The target is large ribosomal subunit protein uL16 from Fervidobacterium nodosum. Its binding site spans a helix, strands and nearby loops, mixing aromatic and charged side chains.

Target sequence: MLMPKRVKYRKQHRGRTKGDAKGGALVMFGEYGLKALEPAWITAQQIEACRLAITRTLKKEGKLWIKIFPDKSYTKHPPETKLGKGKGNVEGWVAVVKPGKVMFEIGGVEEELAIKALEYAATKLPIKTKIVTRHHIGGEAV

The starting design, a helical minibinder of 76 residues: EKSVKELAKELIDKVKQLKEAPPEEQEDVKSEIRSVALELILEIPKQMAKNQKDKSKQTFLQIVERFIQLVPKAMQ

Backbone model:
């Protein structure tokens, strides 16, 4: 288990103060989450990098919930080769993330490990993020 | 390394599992679906690039890609 260098402070937040509480702004299933603080298109590659960072840190302990899905294909390979190929124009896939979205949740591990995993995942993202904790409400995840 | 075919089968199985999962398990299954779909989304372009001249393989990969696009609706 590695010690986080600055586990100093994850700002306690009313996680639902941002953009829209409608879409997963709270830690609902795990105990810790990684929340976006800026809007972005997060590529499937970036999501995978986050997933790997977390799973490598957690190994087989605990559980990861991926709460974003890159369901938006972005299209365009520059069509300078607009003939010849004629095939797939999907160059990549992105998740549209708004500020306040909890993108990943971790549970079933000690706090130090969860924070380390989420901090490592945060280094893979192009936006500011915040580690948030679940607001416990009697054992039912909402 | 799992093949696209293996991942696609796993995705289908997970979607079926979601339809029968009790409410308290549904988000766990959805997260697993997202993880498998993510692996597919990343693997499909690699396989398309490697097999550009294989039309049968391209058709198969496009079919899987369409299935992935339906996953968000299946999870709603």
């Amino acid at each position: 288990m590695l010690m986080p260098k600055r586990v100093k402070y994850r700002k306690q937040h009313r996680g639902r103060t941002k953009g829209d509480a409608k879409g997963g702004a709270l830690v609902m299933f795990g105990e810790y989450g990684l929340k976006a603080l800026e809007p972005a298109w997060i590529t499937a590659q970036q999501i995978e990098a986050c997933r790997l960072a977390i799973t490598r840190t957690l190994k087989k302990e605990g559980k990861l919930w991926i709460k974003i899905f890159p369901d938006k294909s972005y299209t365009k390979h520059p069509p300078e080769t607009k003939l010849g190929k004629g095939k797939g124009n999907v160059e990549g896939w992105v998740a549209v993330v708004k500020p306040g979205k909890v993108m990943f949740e971790i549970g079933g591990v000690e706090e130090e490990l969860a924070i380390k995993a989420l901090e490592y995942a945060a280094t893979k993202l192009p936006i500011k993020t915040k580690i948030v904790t679940r607001h416990h409400i009697g054992g039912e995840a909402v | 390394e799992k093949s696209v075919k293996e991942l696609a089968k796993e995705l289908i199985d997970k979607v079926k599992q979601l339809k029968e999962a009790p409410p308290e398990e549904q988000e766990d299954v959805k997260s697993e679906i997202r993880s498998v779909a993510l692996e597919l989304i990343l693997e499909i372009p690699k396989q398309m690039a490697k097999n550009q001249k294989d039309k049968s393989k391209q058709t198969f990969l496009q079919i899987v890609e369409r299935f992935i696009q339906l996953v968000p609706k299946a999870m709603q």

All structures here are computer models, and the binding outcomes are predicted from them rather than measured. Each mutant is made from, and compared with, the best design so far, called the parent sequence.

## Positions 39 and 72

What happens with p.Glu39Tyr and p.Pro72Lys, given that Glu39 in binder helix 2 grazes target Arg51 and Pro72 in helix 3 rests on target Phe69?

The mutant scores below the parent sequence and is dropped. It yields no reliable model of the complex, so contacts cannot explain the result.

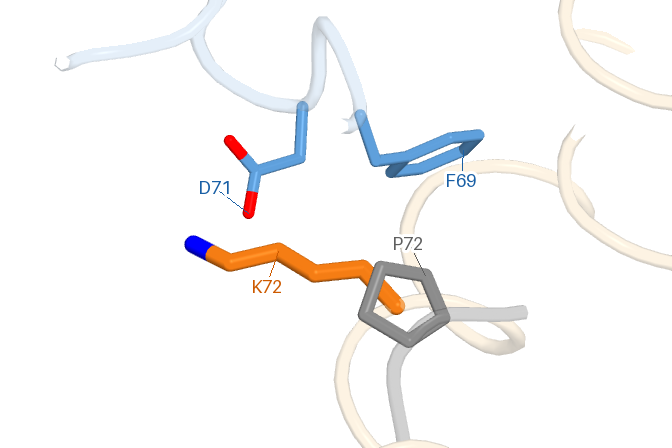
The p.Pro72Lys mutation, with the old side chain gray, the new one orange, and target Phe69 and Asp71 blue. The close-ups each come from a single predicted structure, whose polar contacts are dashed; the text goes by what most predictions agree on, which may be fewer bonds.

## Position 28

Asp28 in binder helix 2 forms a salt bridge with target Lys63 and a hydrogen bond to target Trp65. How does p.Asp28Gln fare?

The predicted effect is slightly negative, so aspartate stays. The longer, neutral glutamine leaves both partners for target Phe29, and hydrogen bonds to the target's Ile66 backbone disappear. These losses may outweigh new contacts along helix 3.

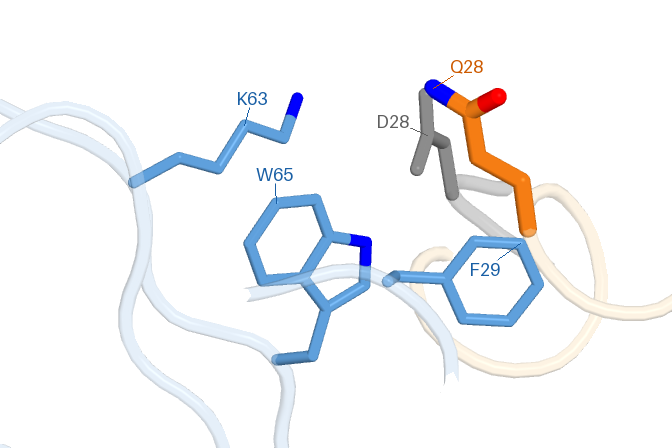
The p.Asp28Gln mutation beside target Phe29, Lys63 and Trp65.

## Position 42

What does p.Leu42Phe do where binder helix 2 lies against Ala44, Gln45 and Glu48 of the target's helix?

It is predicted to be harmful, and leucine is retained. The binder cannot be placed with confidence, so it is only a guess that the ring is too bulky.

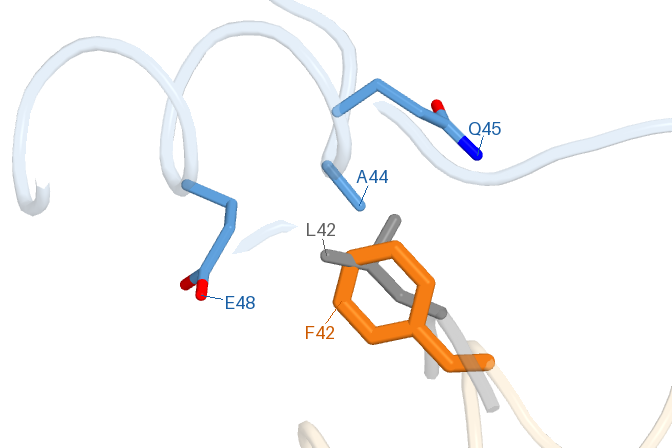
The p.Leu42Phe mutation with target Ala44, Gln45 and Glu48.

## Positions 35 and 69

Binder Ser35, in helix 2, just reaches target Arg51 and Ile66, while Gln69, in helix 3, contacts target Trp93. What follows from p.Ser35Phe with p.Gln69Leu?

The pair is predicted to be harmless but no advance, and is not kept. Phe35 lies against target Arg51, Leu64 and Ile66, and Leu69 still meets Trp93. Extra contact alone seems insufficient.

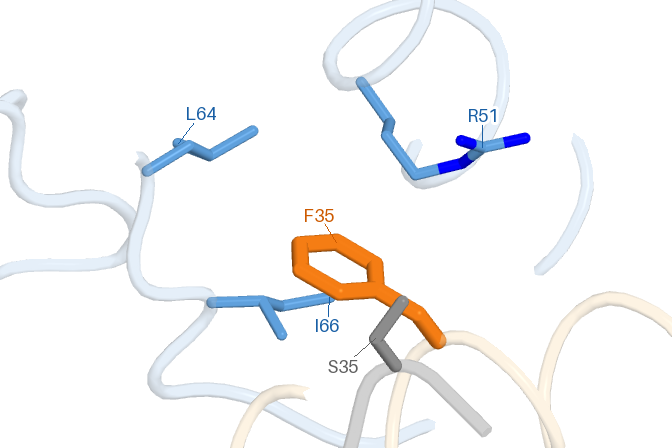
The p.Ser35Phe mutation near target Arg51, Leu64 and Ile66.

## Positions 31 and 72

In binder helix 2, Ser31 touches target Trp65 and hydrogen-bonds to the Ile66 backbone. What if p.Ser31Phe joins p.Pro72Met, which replaces the proline on target Phe69?

The mutant scores about level with the parent sequence, which stands. Phe31 meets target Phe29 and Trp65, and Met72 stays on Phe69. The binder shifts, reaching target Asn89 but losing hydrogen bonds to Trp65 and Ill-placed contacts aside, Ile66, so gains and losses may cancel.

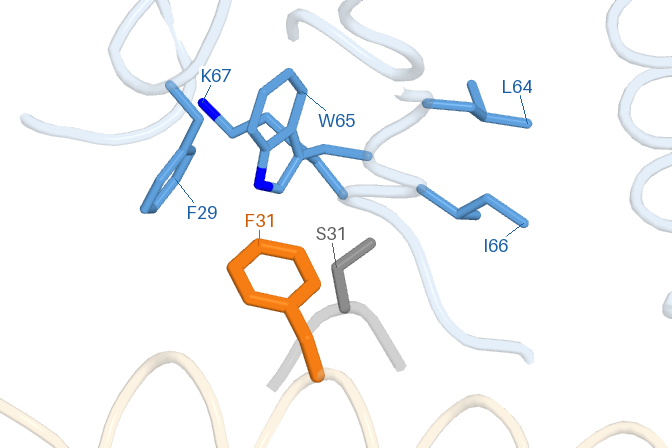
The p.Ser31Phe mutation among target Phe29, Trp65 and Ile66.

## Positions 35 and 72

How do p.Ser35Val and p.Pro72Tyr fare, replacing the serine that skims target Arg51 and Ile66 and the proline against target Phe69?

This mutant is slightly inferior by the score and is set aside. Val35 remains peripheral, while Tyr72 touches target Phe69 and Asp71. Binder Ser31 leaves target Trp65 and moves its hydrogen bond from Ile66 to Leu64, perhaps a poorer fit along the strand.

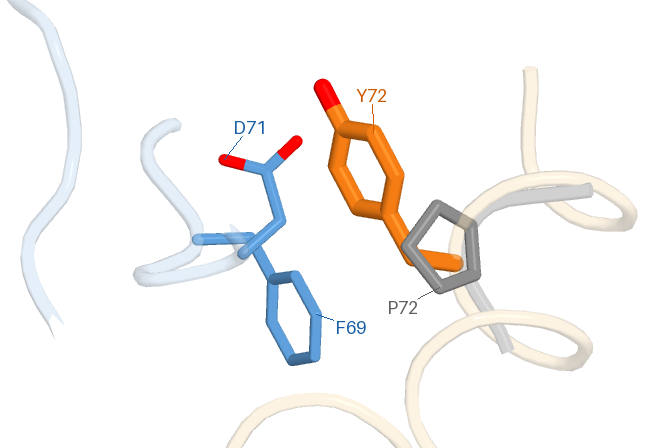
The p.Pro72Tyr mutation beside target Phe69 and Asp71.

## Positions 31 and 68

Binder Ser31 engages target Trp65 and Ile66, whereas Ile68 in helix 3 only brushes target Phe69. What comes of p.Ser31Met with p.Ile68Tyr?

The predicted effect is negative, and neither is kept. No dependable binding arrangement emerges to explain why. Methionine lacks serine's hydroxyl, but so does the phenylalanine tolerated earlier.

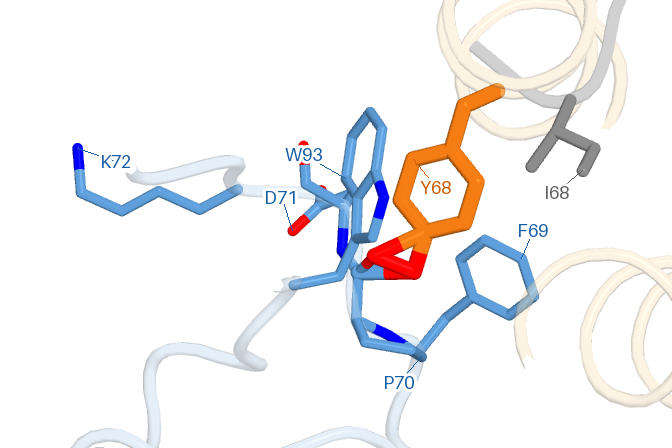
The p.Ile68Tyr mutation near target Phe69, Pro70, Asp71 and Trp93.

## Positions 37 and 65

Ala37 in binder helix 2 sits on target Phe69, and Glu65 in helix 3 grazes target Val90 and Trp93. What do p.Ala37Gly and p.Glu65Met do?

Together they are predicted to be helpful, and the mutant becomes the parent sequence. Gly37 hardly reaches Phe69, while Met65 settles against Trp93. A flexible, nonpolar side chain plausibly suits that ring better than a carboxylate, though neither mutation is tested alone.

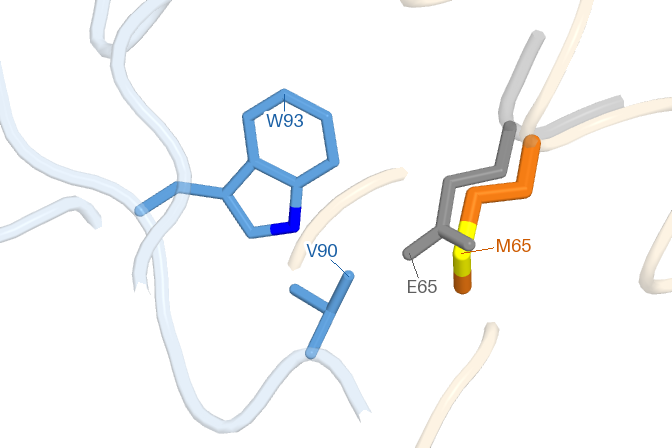
The p.Glu65Met mutation with target Val90 and Trp93.

## Position 35

What is the effect of p.Ser35Thr, where the binder's serine lightly touches target Arg51 and Ile66?

The mutant scores above the parent sequence and replaces it. Thr35 touches the same residues just as lightly, so contacts do not explain the gain. Adding a methyl group while keeping the hydroxyl may suit this partly polar spot.

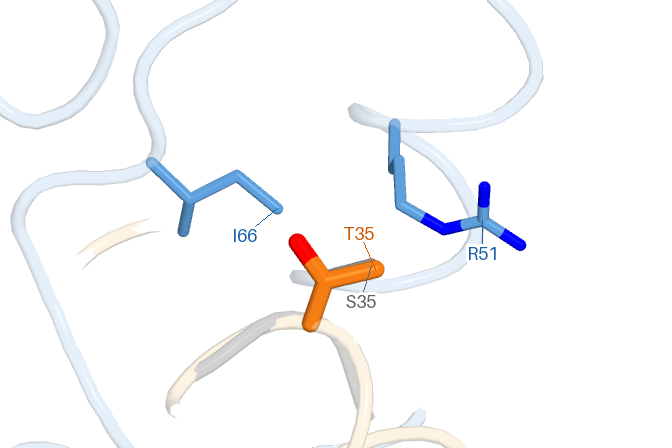
The p.Ser35Thr mutation beside target Arg51 and Ile66.

## Positions 37 and 58

Binder Gly37 skims target Phe69, and Gln58 in helix 3 has no stable target partner. How does p.Gly37Ala fare with p.Gln58Glu?

The predicted effect is strongly negative, and both are discarded. Ala37 regains Phe69, but helix 2 loses packing against target Trp65, Lys67 and Pro70. The methyl group may hinder close approach, although the new charge at binder position 58 could also be responsible.

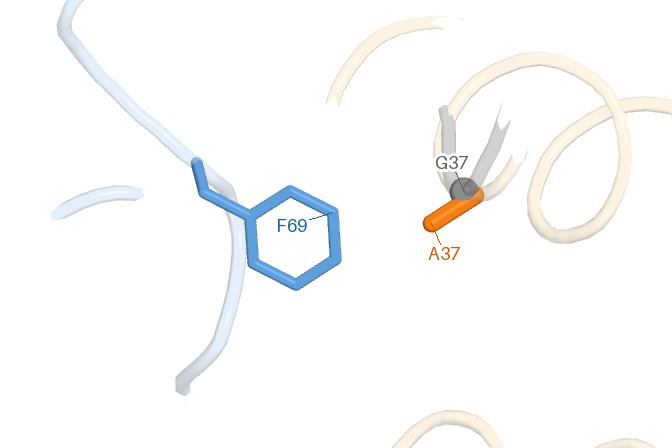
The p.Gly37Ala mutation next to target Phe69.

## Position 28 again

Binder Asp28 now contacts the target through a hydrogen bond to Trp65. What does p.Asp28Thr change?

The mutant is slightly superior by the score and is carried forward. Thr28 keeps that bond, while binder Ile68 loses contact with target Trp93. A short polar side chain seems to fit, but the contacts leave the small gain unexplained.

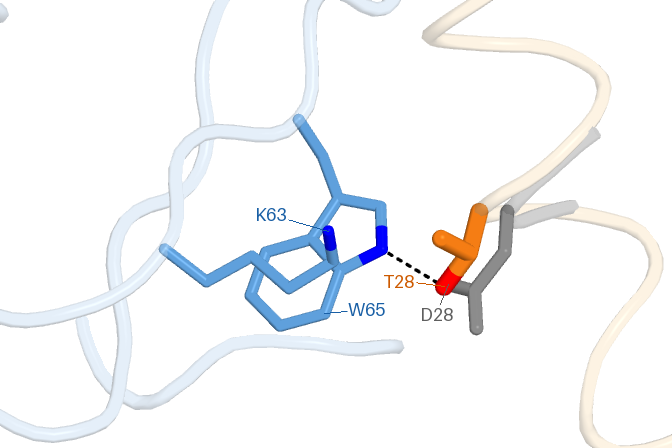
The p.Asp28Thr mutation with target Lys63 and Trp65.

## Positions 20 and 69

Glu20 in binder helix 1 makes no lasting target contact, while Gln69 leans on target Trp93. What about p.Glu20Ala with p.Gln69Met?

The pair is predicted to be slightly helpful, and both enter the parent sequence. Ala20 stays off the interface. Met69 spans target Trp93 and Asp71, while binder Pro72 loses contact with the latter. Methionine's broader packing is a plausible cause, though it is not isolated.

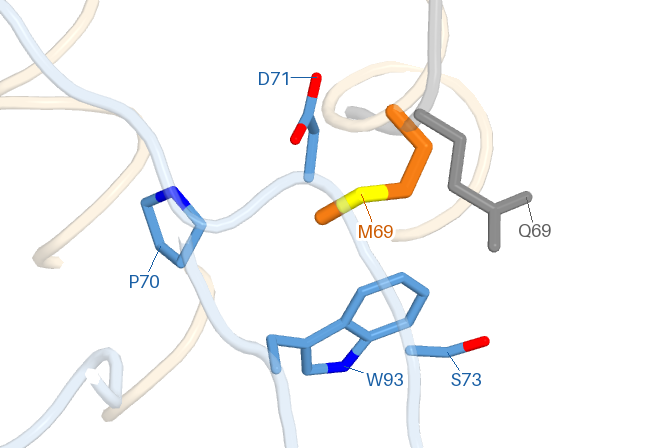
The p.Gln69Met mutation among target Pro70, Asp71, Ser73 and Trp93.

## Positions 41 and 72

Ile41 in binder helix 2 contacts target Phe69 and Trp93, and binder Pro72 also meets Phe69. What results from p.Ile41Val and p.Pro72His?

The predicted effect is positive, so both are adopted. Val41 retains both aromatic partners. His72 lies against target Phe69 and Asp71 and hydrogen-bonds to the latter, while binder Met69 gains Phe69. The new bond and repacking may together outweigh a lost salt bridge between binder Glu39 and target Arg51.

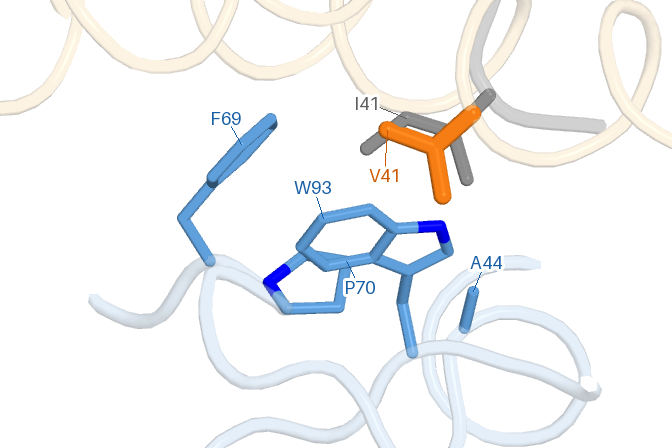
The p.Ile41Val mutation near target Ala44, Phe69, Pro70 and Trp93.

## Positions 26 and 56

Neither Gln26 in binder helix 2 nor Ser56 in helix 3 consistently touches the target. How do p.Gln26Lys and p.Ser56Gly fare?

Their predicted effect is about neutral, and the parent sequence is unchanged. The new residues also lack stable target contacts, which probably explains the tie.

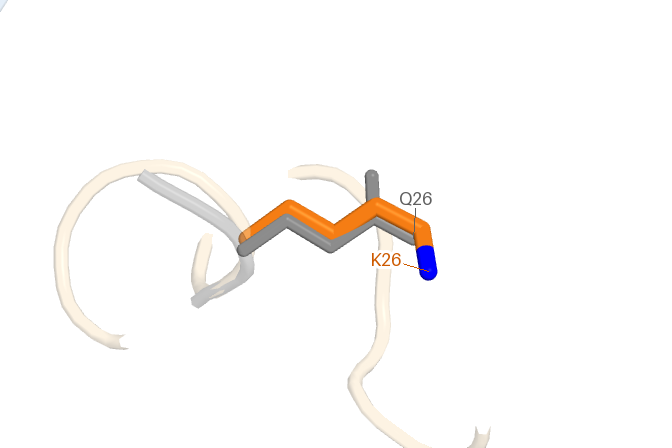
The p.Gln26Lys mutation, with no target residue close enough to draw.

## Positions 69 and 72

Binder Met69 touches target Phe69, Asp71 and Trp93, while His72 touches Phe69 and hydrogen-bonds to Asp71. What happens with p.Met69Gln and p.His72Lys?

The mutant scores far below the parent sequence and is rejected. Gln69 keeps only Trp93, Lys72 keeps both neighbors without the hydrogen bond, and binder Val41 loses Phe69. Binder Gln76 bonds to target Asp71 and the salt bridge to target Arg51 returns, but these apparently cannot offset the thinner packing.

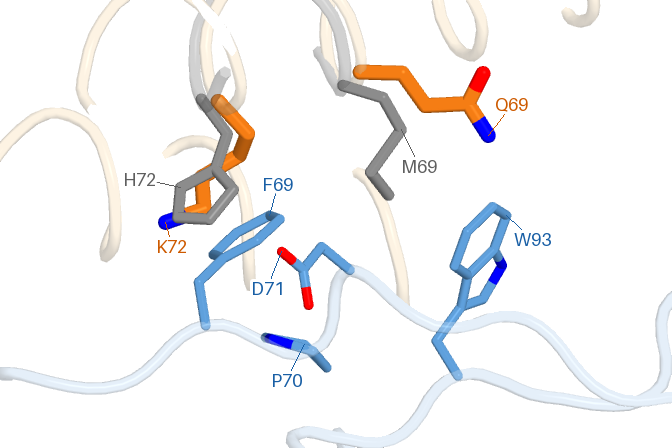
The p.Met69Gln and p.His72Lys mutations with target Phe69, Pro70, Asp71 and Trp93.

## What the predictions favor

The best design overall: EKSVKELAKELIDKVKQLKAAPPEEQETVKSEIRTVGLELVLEIPKQMAKNQKDKSKQTFLQIVMRFIMLVHKAMQ

It carries p.Glu20Ala, p.Asp28Thr, p.Ser35Thr, p.Ala37Gly, p.Ile41Val, p.Glu65Met, p.Gln69Met and p.Pro72His. It scores far above the start, with a confidently modeled interface.

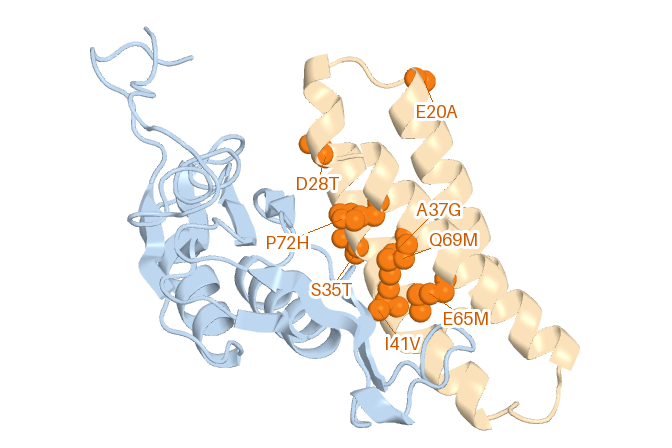
The final complex, with the target pale blue, the binder pale orange and the changed side chains as orange spheres.

The predictions favor covering target Phe69 and Trp93 with nonpolar side chains, here binder Val41, Met65, Ile68 and Met69, with His72 alongside to hydrogen-bond to target Asp71. Binder Leu38 and Leu42 supply aliphatic packing against the target's helix. Along the target's strand, short polar residues at binder positions 28 and 31, together with Arg34, provide hydrogen bonds to Trp65 and the Ile66 backbone. Threonine is favored at binder position 35, and probably glycine at 37.

The models disfavor phenylalanine at binder position 42 and, mildly, glutamine at 28. Lysine at 72 also looks best avoided, though it appears only alongside other mutations.